# Reading a minibinder's interface with protein S100

Target, protein S100 from Eutheria: METPLEKALTTMVTTFHKYSGREGSKLTLSRKELKELIKEELHLGEMKENSIDHLMRSLDKNSDQEIDFKEYSVFLSTLCMAYNDFFLEDSK

Starting minibinder, 91 residues: SPPLLSEKKLRGRFERLVASFERLARALEAMPASSLDEADVEFMALAYRVRFQFIVRMAAPKHRRIVERYGRRFDRAEDRILRKLEEIEAQ

Predicted structure:
């Protein structure tokens, strides 16, 4: 039986592959695929194009314009830390 | 589904967050680009965006003008940070 935490992890993995499988390499996210993932899966409001460009540069350690699963995992961890900050403030 | 905030609580939450973001923008502008890491700055700005959107979700439709006003302040501070990110990249 899958626990809620295991489901969350599975969802993170399947979400990556949902978008990385759309074009180009099926093992990485292009800029377009990252933008689509953010827009459709995360409710961060309308992000500016240069914000997405900077996010790409921050994540793309080998400068190939693609985000592999490790880099995506770092991005999600950063979001988790931001969610935790909100959770702590909201719990007061 | 977070509960909707009263006007007073909504304004308070927005003011604390947006004022803090404006202070971050000023602090970054005062620092040499060479002393800053692009990923650190980007992730700080992203964290503020996440928190801003959570406050937006707690705003009743009748408070749309409050949301828009704080949204404009947020966008201006974000623009200042994006310009700093361009300086960092140019190195």
């Amino acid at each position: 039986m899958e626990t809620p935490l295991e489901k969350a992890l599975t969802t993170m993995v399947t979400t990556f592959h949902k978008y990385s499988g759309r074009e180009g390499s099926k093992l990485t996210l292009s800029r377009k695929e990252l933008k689509e993932l953010i827009k459709e899966e995360l409710h961060l409001g309308e992000m500016k194009e240069n914000s997405i460009d900077h996010l790409m540069r921050s994540l793309d350690k080998n400068s190939d314009q693609e985000i592999d699963f490790k880099e995506y995992s770092v991005f999600l961890s950063t979001l988790c830390m931001a969610y935790n900050d909100f959770f702590l403030e909201d719990s007061k | 589904s977070p509960p909707l905030l009263s006007e007073k609580k909504l304004r308070g939450r927005f003011e604390r967050l947006v004022a803090s973001f404006e202070r971050l923008a000023r602090a970054l502008e005062a620092m040499p680009a060479s002393s800053l890491d692009e990923a650190d700055v980007e992730f700080m700005a992203l964290a503020y965006r996440v928190r801003f959107q959570f406050i937006v979700r707690m705003a009743a439709p009748k408070h749309r003008r409050i949301v828009e006003r704080y949204g404009r302040r947020f966008d201006r501070a974000e623009d200042r940070i994006l310009r700093k990110l361009e300086e960092i990249e140019a190195q």

The binder's second helix lies across a hydrophobic target surface that includes Leu55, Phe75, Leu79, Tyr83 and Phe86. Its third helix meets a more polar stretch of the target, from Lys48 to Arg57. All structures and outcomes here are computed, with nothing measured in a laboratory. Each round alters the current lead, the best design so far, and is judged against it.

## The face of helix 2

Round 1. Binder Arg51 forms a salt bridge with target Glu89. What does the substitution R51L do?

Result: It is predicted to diminish binding. The variant cannot be placed reliably on the target, so the loss of charge is only a possible cause.

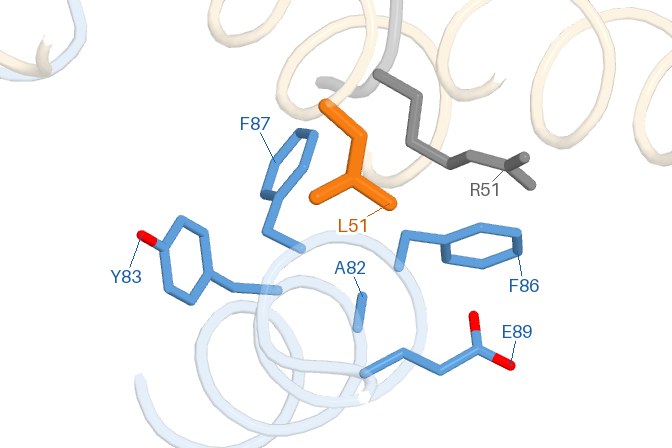
R51L near target Ala82, Tyr83, Phe86 and Glu89, with the old side chain gray, the new one orange and target residues blue. Throughout, dashed lines are the polar contacts of just the one model drawn; the description keeps to bonds found in a majority of the models.

Round 2. Binder Glu42 rests against target His54, Leu55 and Ser58. How does E42M fare?

Result: A boost in binding is predicted, and this becomes the current lead. Methionine touches the same residues, probably suiting the hydrophobic Leu55 better than a charged group does.

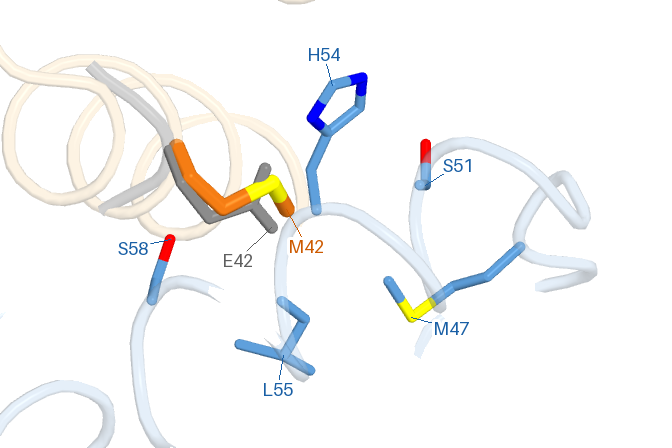
E42M among target His54, Leu55 and Ser58.

Round 3. With binder Met42 now against target His54, Leu55 and Ser58, what follows from M42Y?

Result: Predicted binding diminishes, so methionine stays. Tyrosine hydrogen-bonds to target Ser51 but leaves Ser58; its rigid ring may fit less comfortably than a flexible chain.

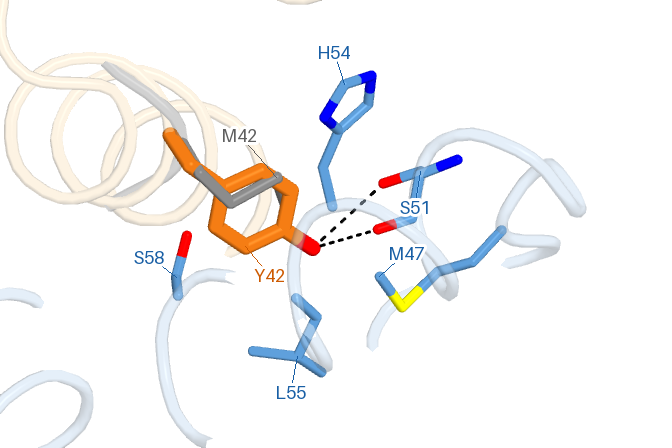
M42Y beside target Ser51, His54, Leu55 and Ser58.

Round 4. Binder Leu46 nestles against target Phe75 and Leu79. What happens with L46W?

Result: This is predicted to diminish binding greatly. Tryptophan keeps target Phe75 and reaches Ile38, Leu44, Met47 and Leu55, but loses Leu79, while binder Met42 and Phe43 leave target Ser58. Its bulk probably shifts the helix.

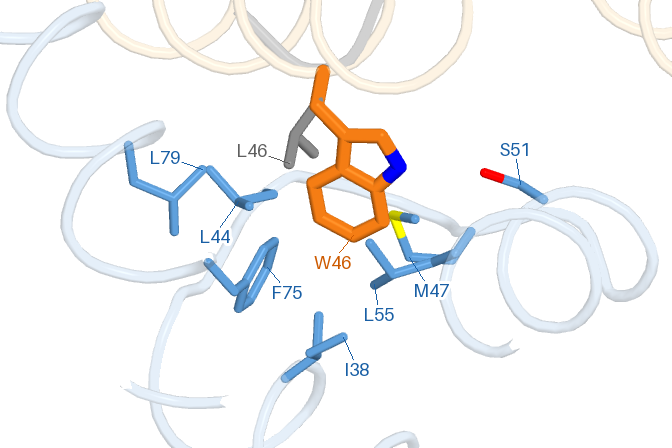
L46W amid target Leu44, Met47, Leu55, Phe75 and Leu79.

Round 5. Binder Ala39 touches target Ser58. How does A39L compare?

Result: Leucine diminishes modelled binding. It still meets Ser58, but binder Phe43 loses that contact and binder Glu89 no longer rests on target His54, suggesting that space here is tight.

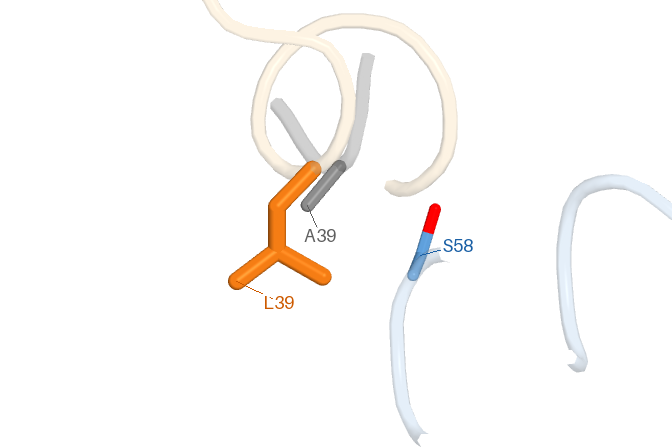
A39L next to target Ser58.

## The borders of the site

Round 6. Binder Ala47, on helix 2, grazes target Ala82. Binder Glu89, on helix 3, lies against target His54 and forms a salt bridge with target Arg57. What do A47V and E89M do together?

Result: The pair is predicted to diminish binding. Val47 presses on target Ala82, and Met89 keeps both neighbours without the salt bridge. Binder Arg51 also loses its bridge to target Glu89. Either substitution could be responsible.

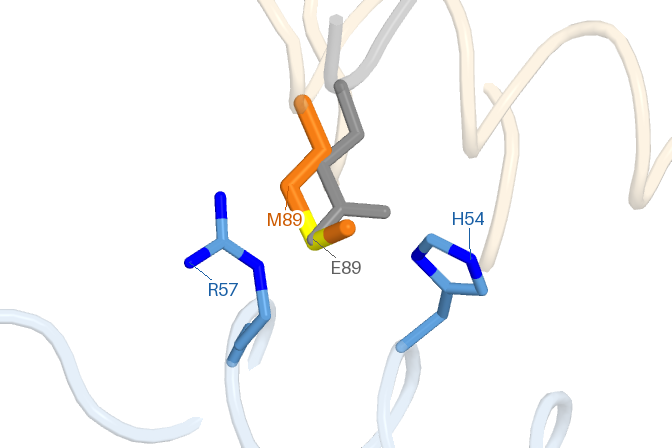
E89M beside target His54 and Arg57.

Round 7. On helix 2, binder Glu38 hydrogen-bonds to target His54 and pairs with the charge of target Arg57. What comes of E38Q?

Result: Predicted binding holds about level, and the current lead stands. Glutamine still touches target Arg57 and hydrogen-bonds to Ser58 and the His54 backbone, perhaps offsetting the lost salt bridge.

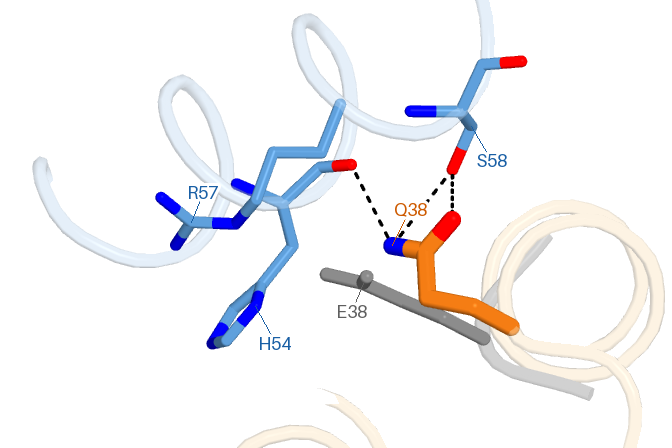
E38Q with target His54, Arg57 and Ser58.

Round 8. Farther along helix 2, binder Met58 leans on target Phe86. What is the effect of M58R?

Result: Little change in binding is predicted, so Met58 remains. Arginine exchanges the ring contact for a salt bridge with target Asp90, apparently an even trade.

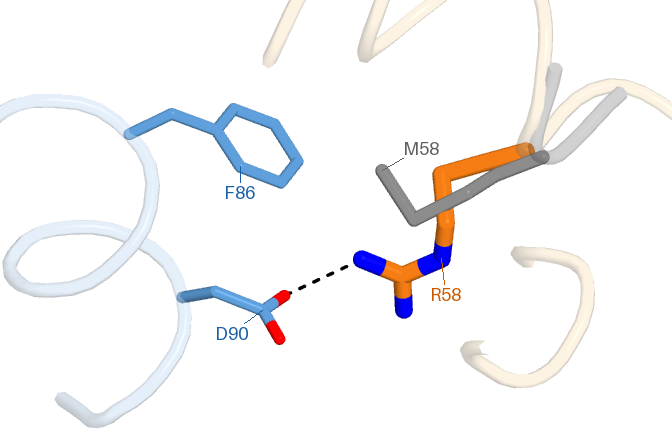
M58R near target Phe86 and Asp90.

Round 9. Binder Glu86, on helix 3, only brushes target Asn50 and His54. What does shortening it with E86D do?

Result: The substitution is predicted to boost binding and joins the current lead. Aspartate hydrogen-bonds to both residues, likely because the shorter chain positions the same charge more suitably.

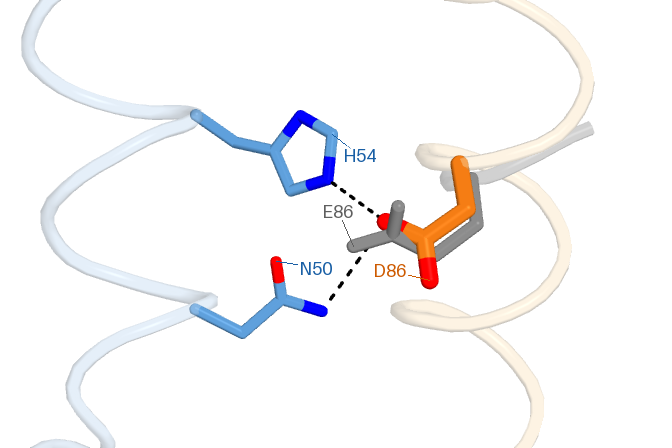
E86D facing target Asn50 and His54.

Round 10. On the same helix, binder Asp75 has only marginal contact with target Lys48. How does D75T turn out?

Result: Modelled binding is essentially unchanged, and the substitution is set aside. Threonine makes no lasting target contact, so this position seems to contribute little.

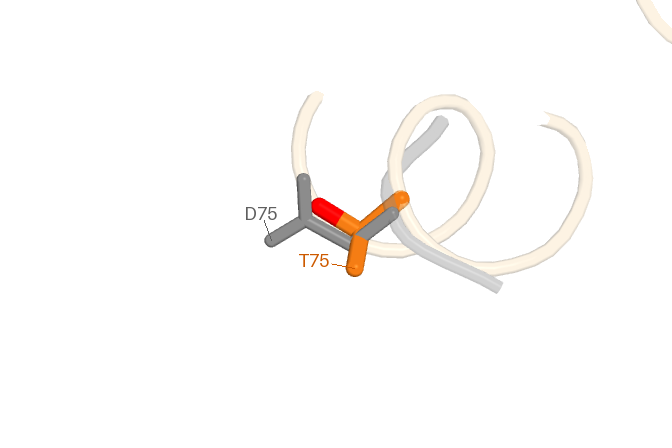
D75T, with no target residue near enough to draw.

## Along the target from Leu44 to Ser58

Round 11. Binder Met42 contacts target His54, Leu55 and Ser58. Binder Arg49, also on helix 2, lies along target Leu44 and Met47 and hydrogen-bonds to the Leu44 backbone. What about M42I with R49S?

Result: Together they are predicted to diminish binding sharply. Ile42 loses target Ser58, Ser49 hardly reaches target Leu44, and binder Leu46 moves from target Phe75 and Leu79 to Leu55. The helix appears to settle differently, though the two effects cannot be separated.

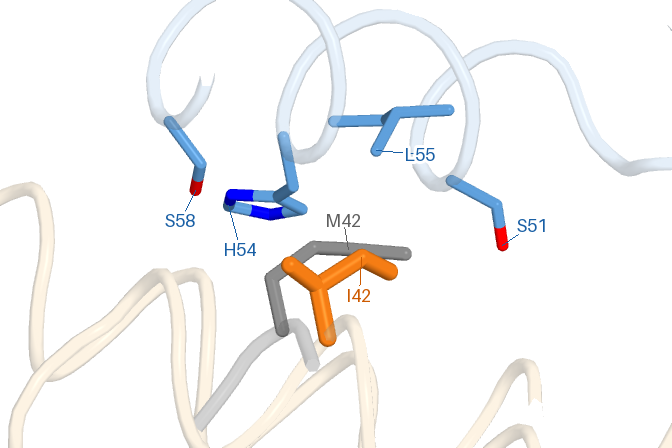
M42I among target Ser51, His54, Leu55 and Ser58.

Round 12. Binder Glu38 engages target His54 and Arg57, while binder Met58 meets target Phe86. Where do E38D and M58Y take the design?

Result: Binding is greatly diminished in the prediction. Asp38 loses both partners and merely skims target Ser58, whereas Tyr58 retains target Phe86. Lost reach at position 38 is plausible, since the longer glutamine is tolerated, but tyrosine may contribute too.

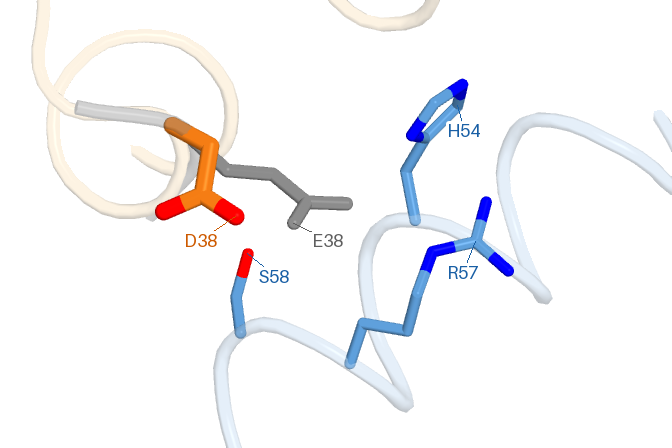
E38D near target His54, Arg57 and Ser58.

Round 13. On helix 3, binder Asp79 forms a salt bridge with target Lys48, and binder Leu82 touches target Ser51. How do D79A and L82Y perform?

Result: The pair is expected to diminish binding severely. Ala79 has no stable target contact; Tyr82 stays on target Ser51 and adds a hydrogen bond to it. The missing salt bridge, the larger ring or both could explain the drop.

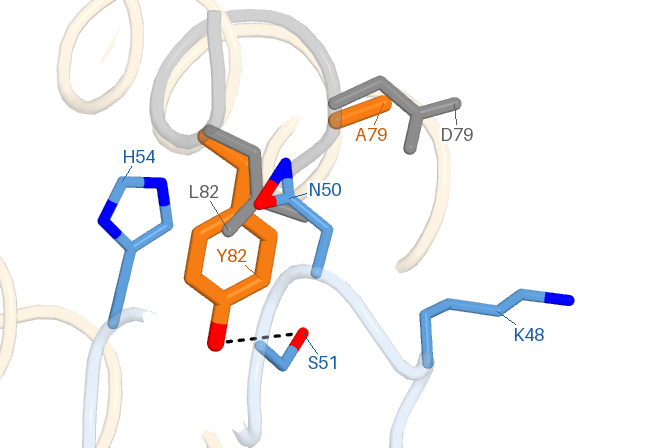
L82Y and D79A with target Lys48, Asn50, Ser51 and His54.

## Around target Phe86

Round 14. Binder Phe54, on helix 2, sits against target Tyr83 and Phe86, while binder Glu89 touches target His54 and bridges to target Arg57. What do F54L and E89A bring?

Result: They are predicted to boost binding, and both enter the current lead. Leu54 keeps both aromatic partners, while Ala89 scarcely meets the target. Binder Arg13, Arg51 and Ile55 gain packing against target Glu89, Ala82 and Phe86, respectively. Smaller side chains may allow closer seating, but neither substitution is tested alone.

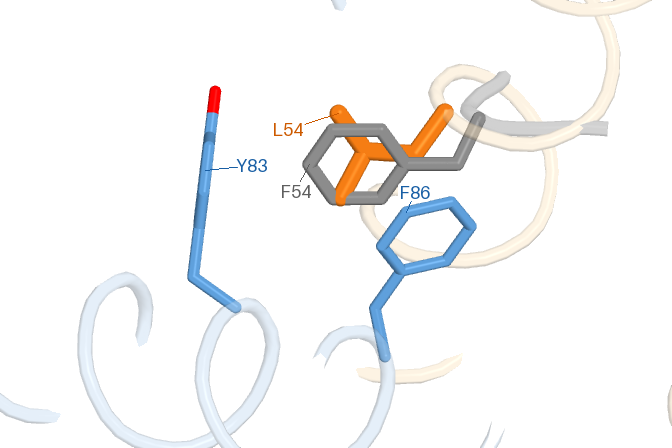
F54L against target Tyr83 and Phe86.

Round 15. Binder Ile55, on helix 2, now rests on target Phe86. What does I55T change?

Result: Predicted binding stays about the same, and isoleucine is retained. Threonine only grazes Phe86, and binder Val50 loses target Leu44, suggesting that neither contact is essential.

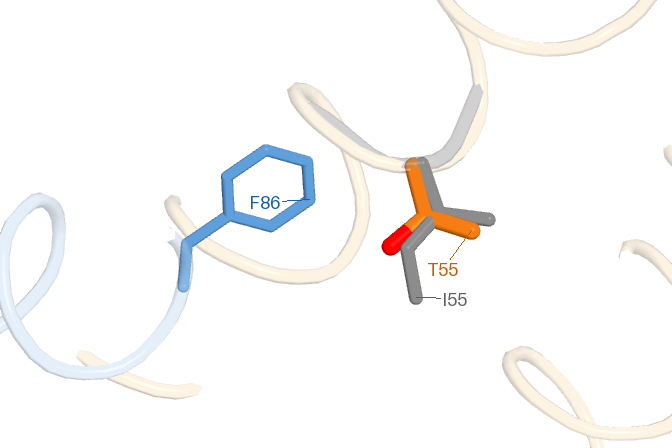
I55T beside target Phe86.

Round 16. Binder Pro2 lies in a loop with no persistent target contact. What happens with P2L?

Result: No appreciable shift in binding is predicted, so proline stays. Binder Leu2 and Arg51 both reach target Phe86; the contacts do not explain why this brings no gain.

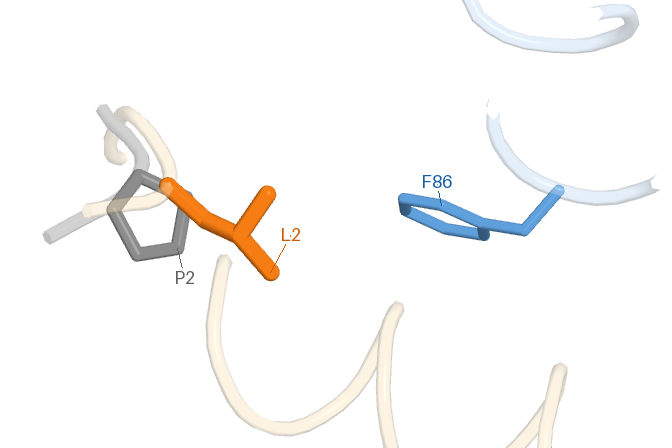
P2L near target Phe86.

## The whole interface

The best design carries E42M, E86D, F54L and E89A, which together are predicted to boost binding greatly over the start.

Its sequence: SPPLLSEKKLRGRFERLVASFERLARALEAMPASSLDEADVMFMALAYRVRFQLIVRMAAPKHRRIVERYGRRFDRAEDRILRKLDEIAAQ

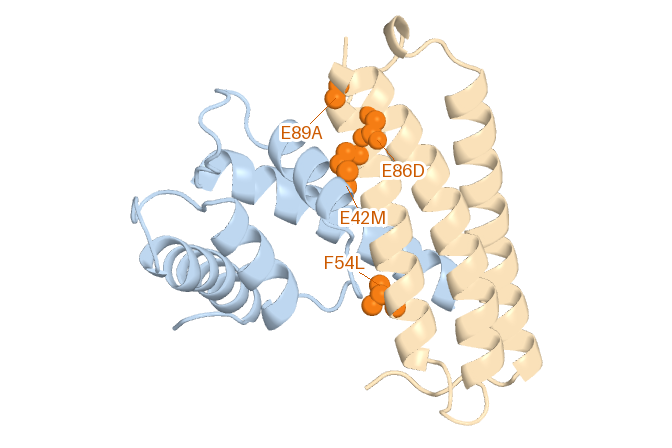
The final complex, with the target pale blue, the binder pale orange and side chains that differ from the start as orange spheres.

The predictions favor a hydrophobic face on binder helix 2 with carefully matched sizes: small Ala39, flexible Met42 against target Leu55, Leu46 against target Phe75 and Leu79, and Leu54 against target Tyr83 and Phe86. Binder Phe43 and Val50, never varied, complete that face.

Around it, they favor polar binder residues of suitable reach: glutamate or glutamine at 38, arginine at 51, and aspartate at 86 for target Asn50 and His54. Binder Arg49 and Asp79 look worth keeping, though that evidence comes from paired substitutions, as it does for Leu54 and Ala89. Binder positions 2, 55, 58 and 75 allow some latitude.

They disfavor extra bulk at binder positions 39, 42 and 46, even when the larger side chain makes new contacts.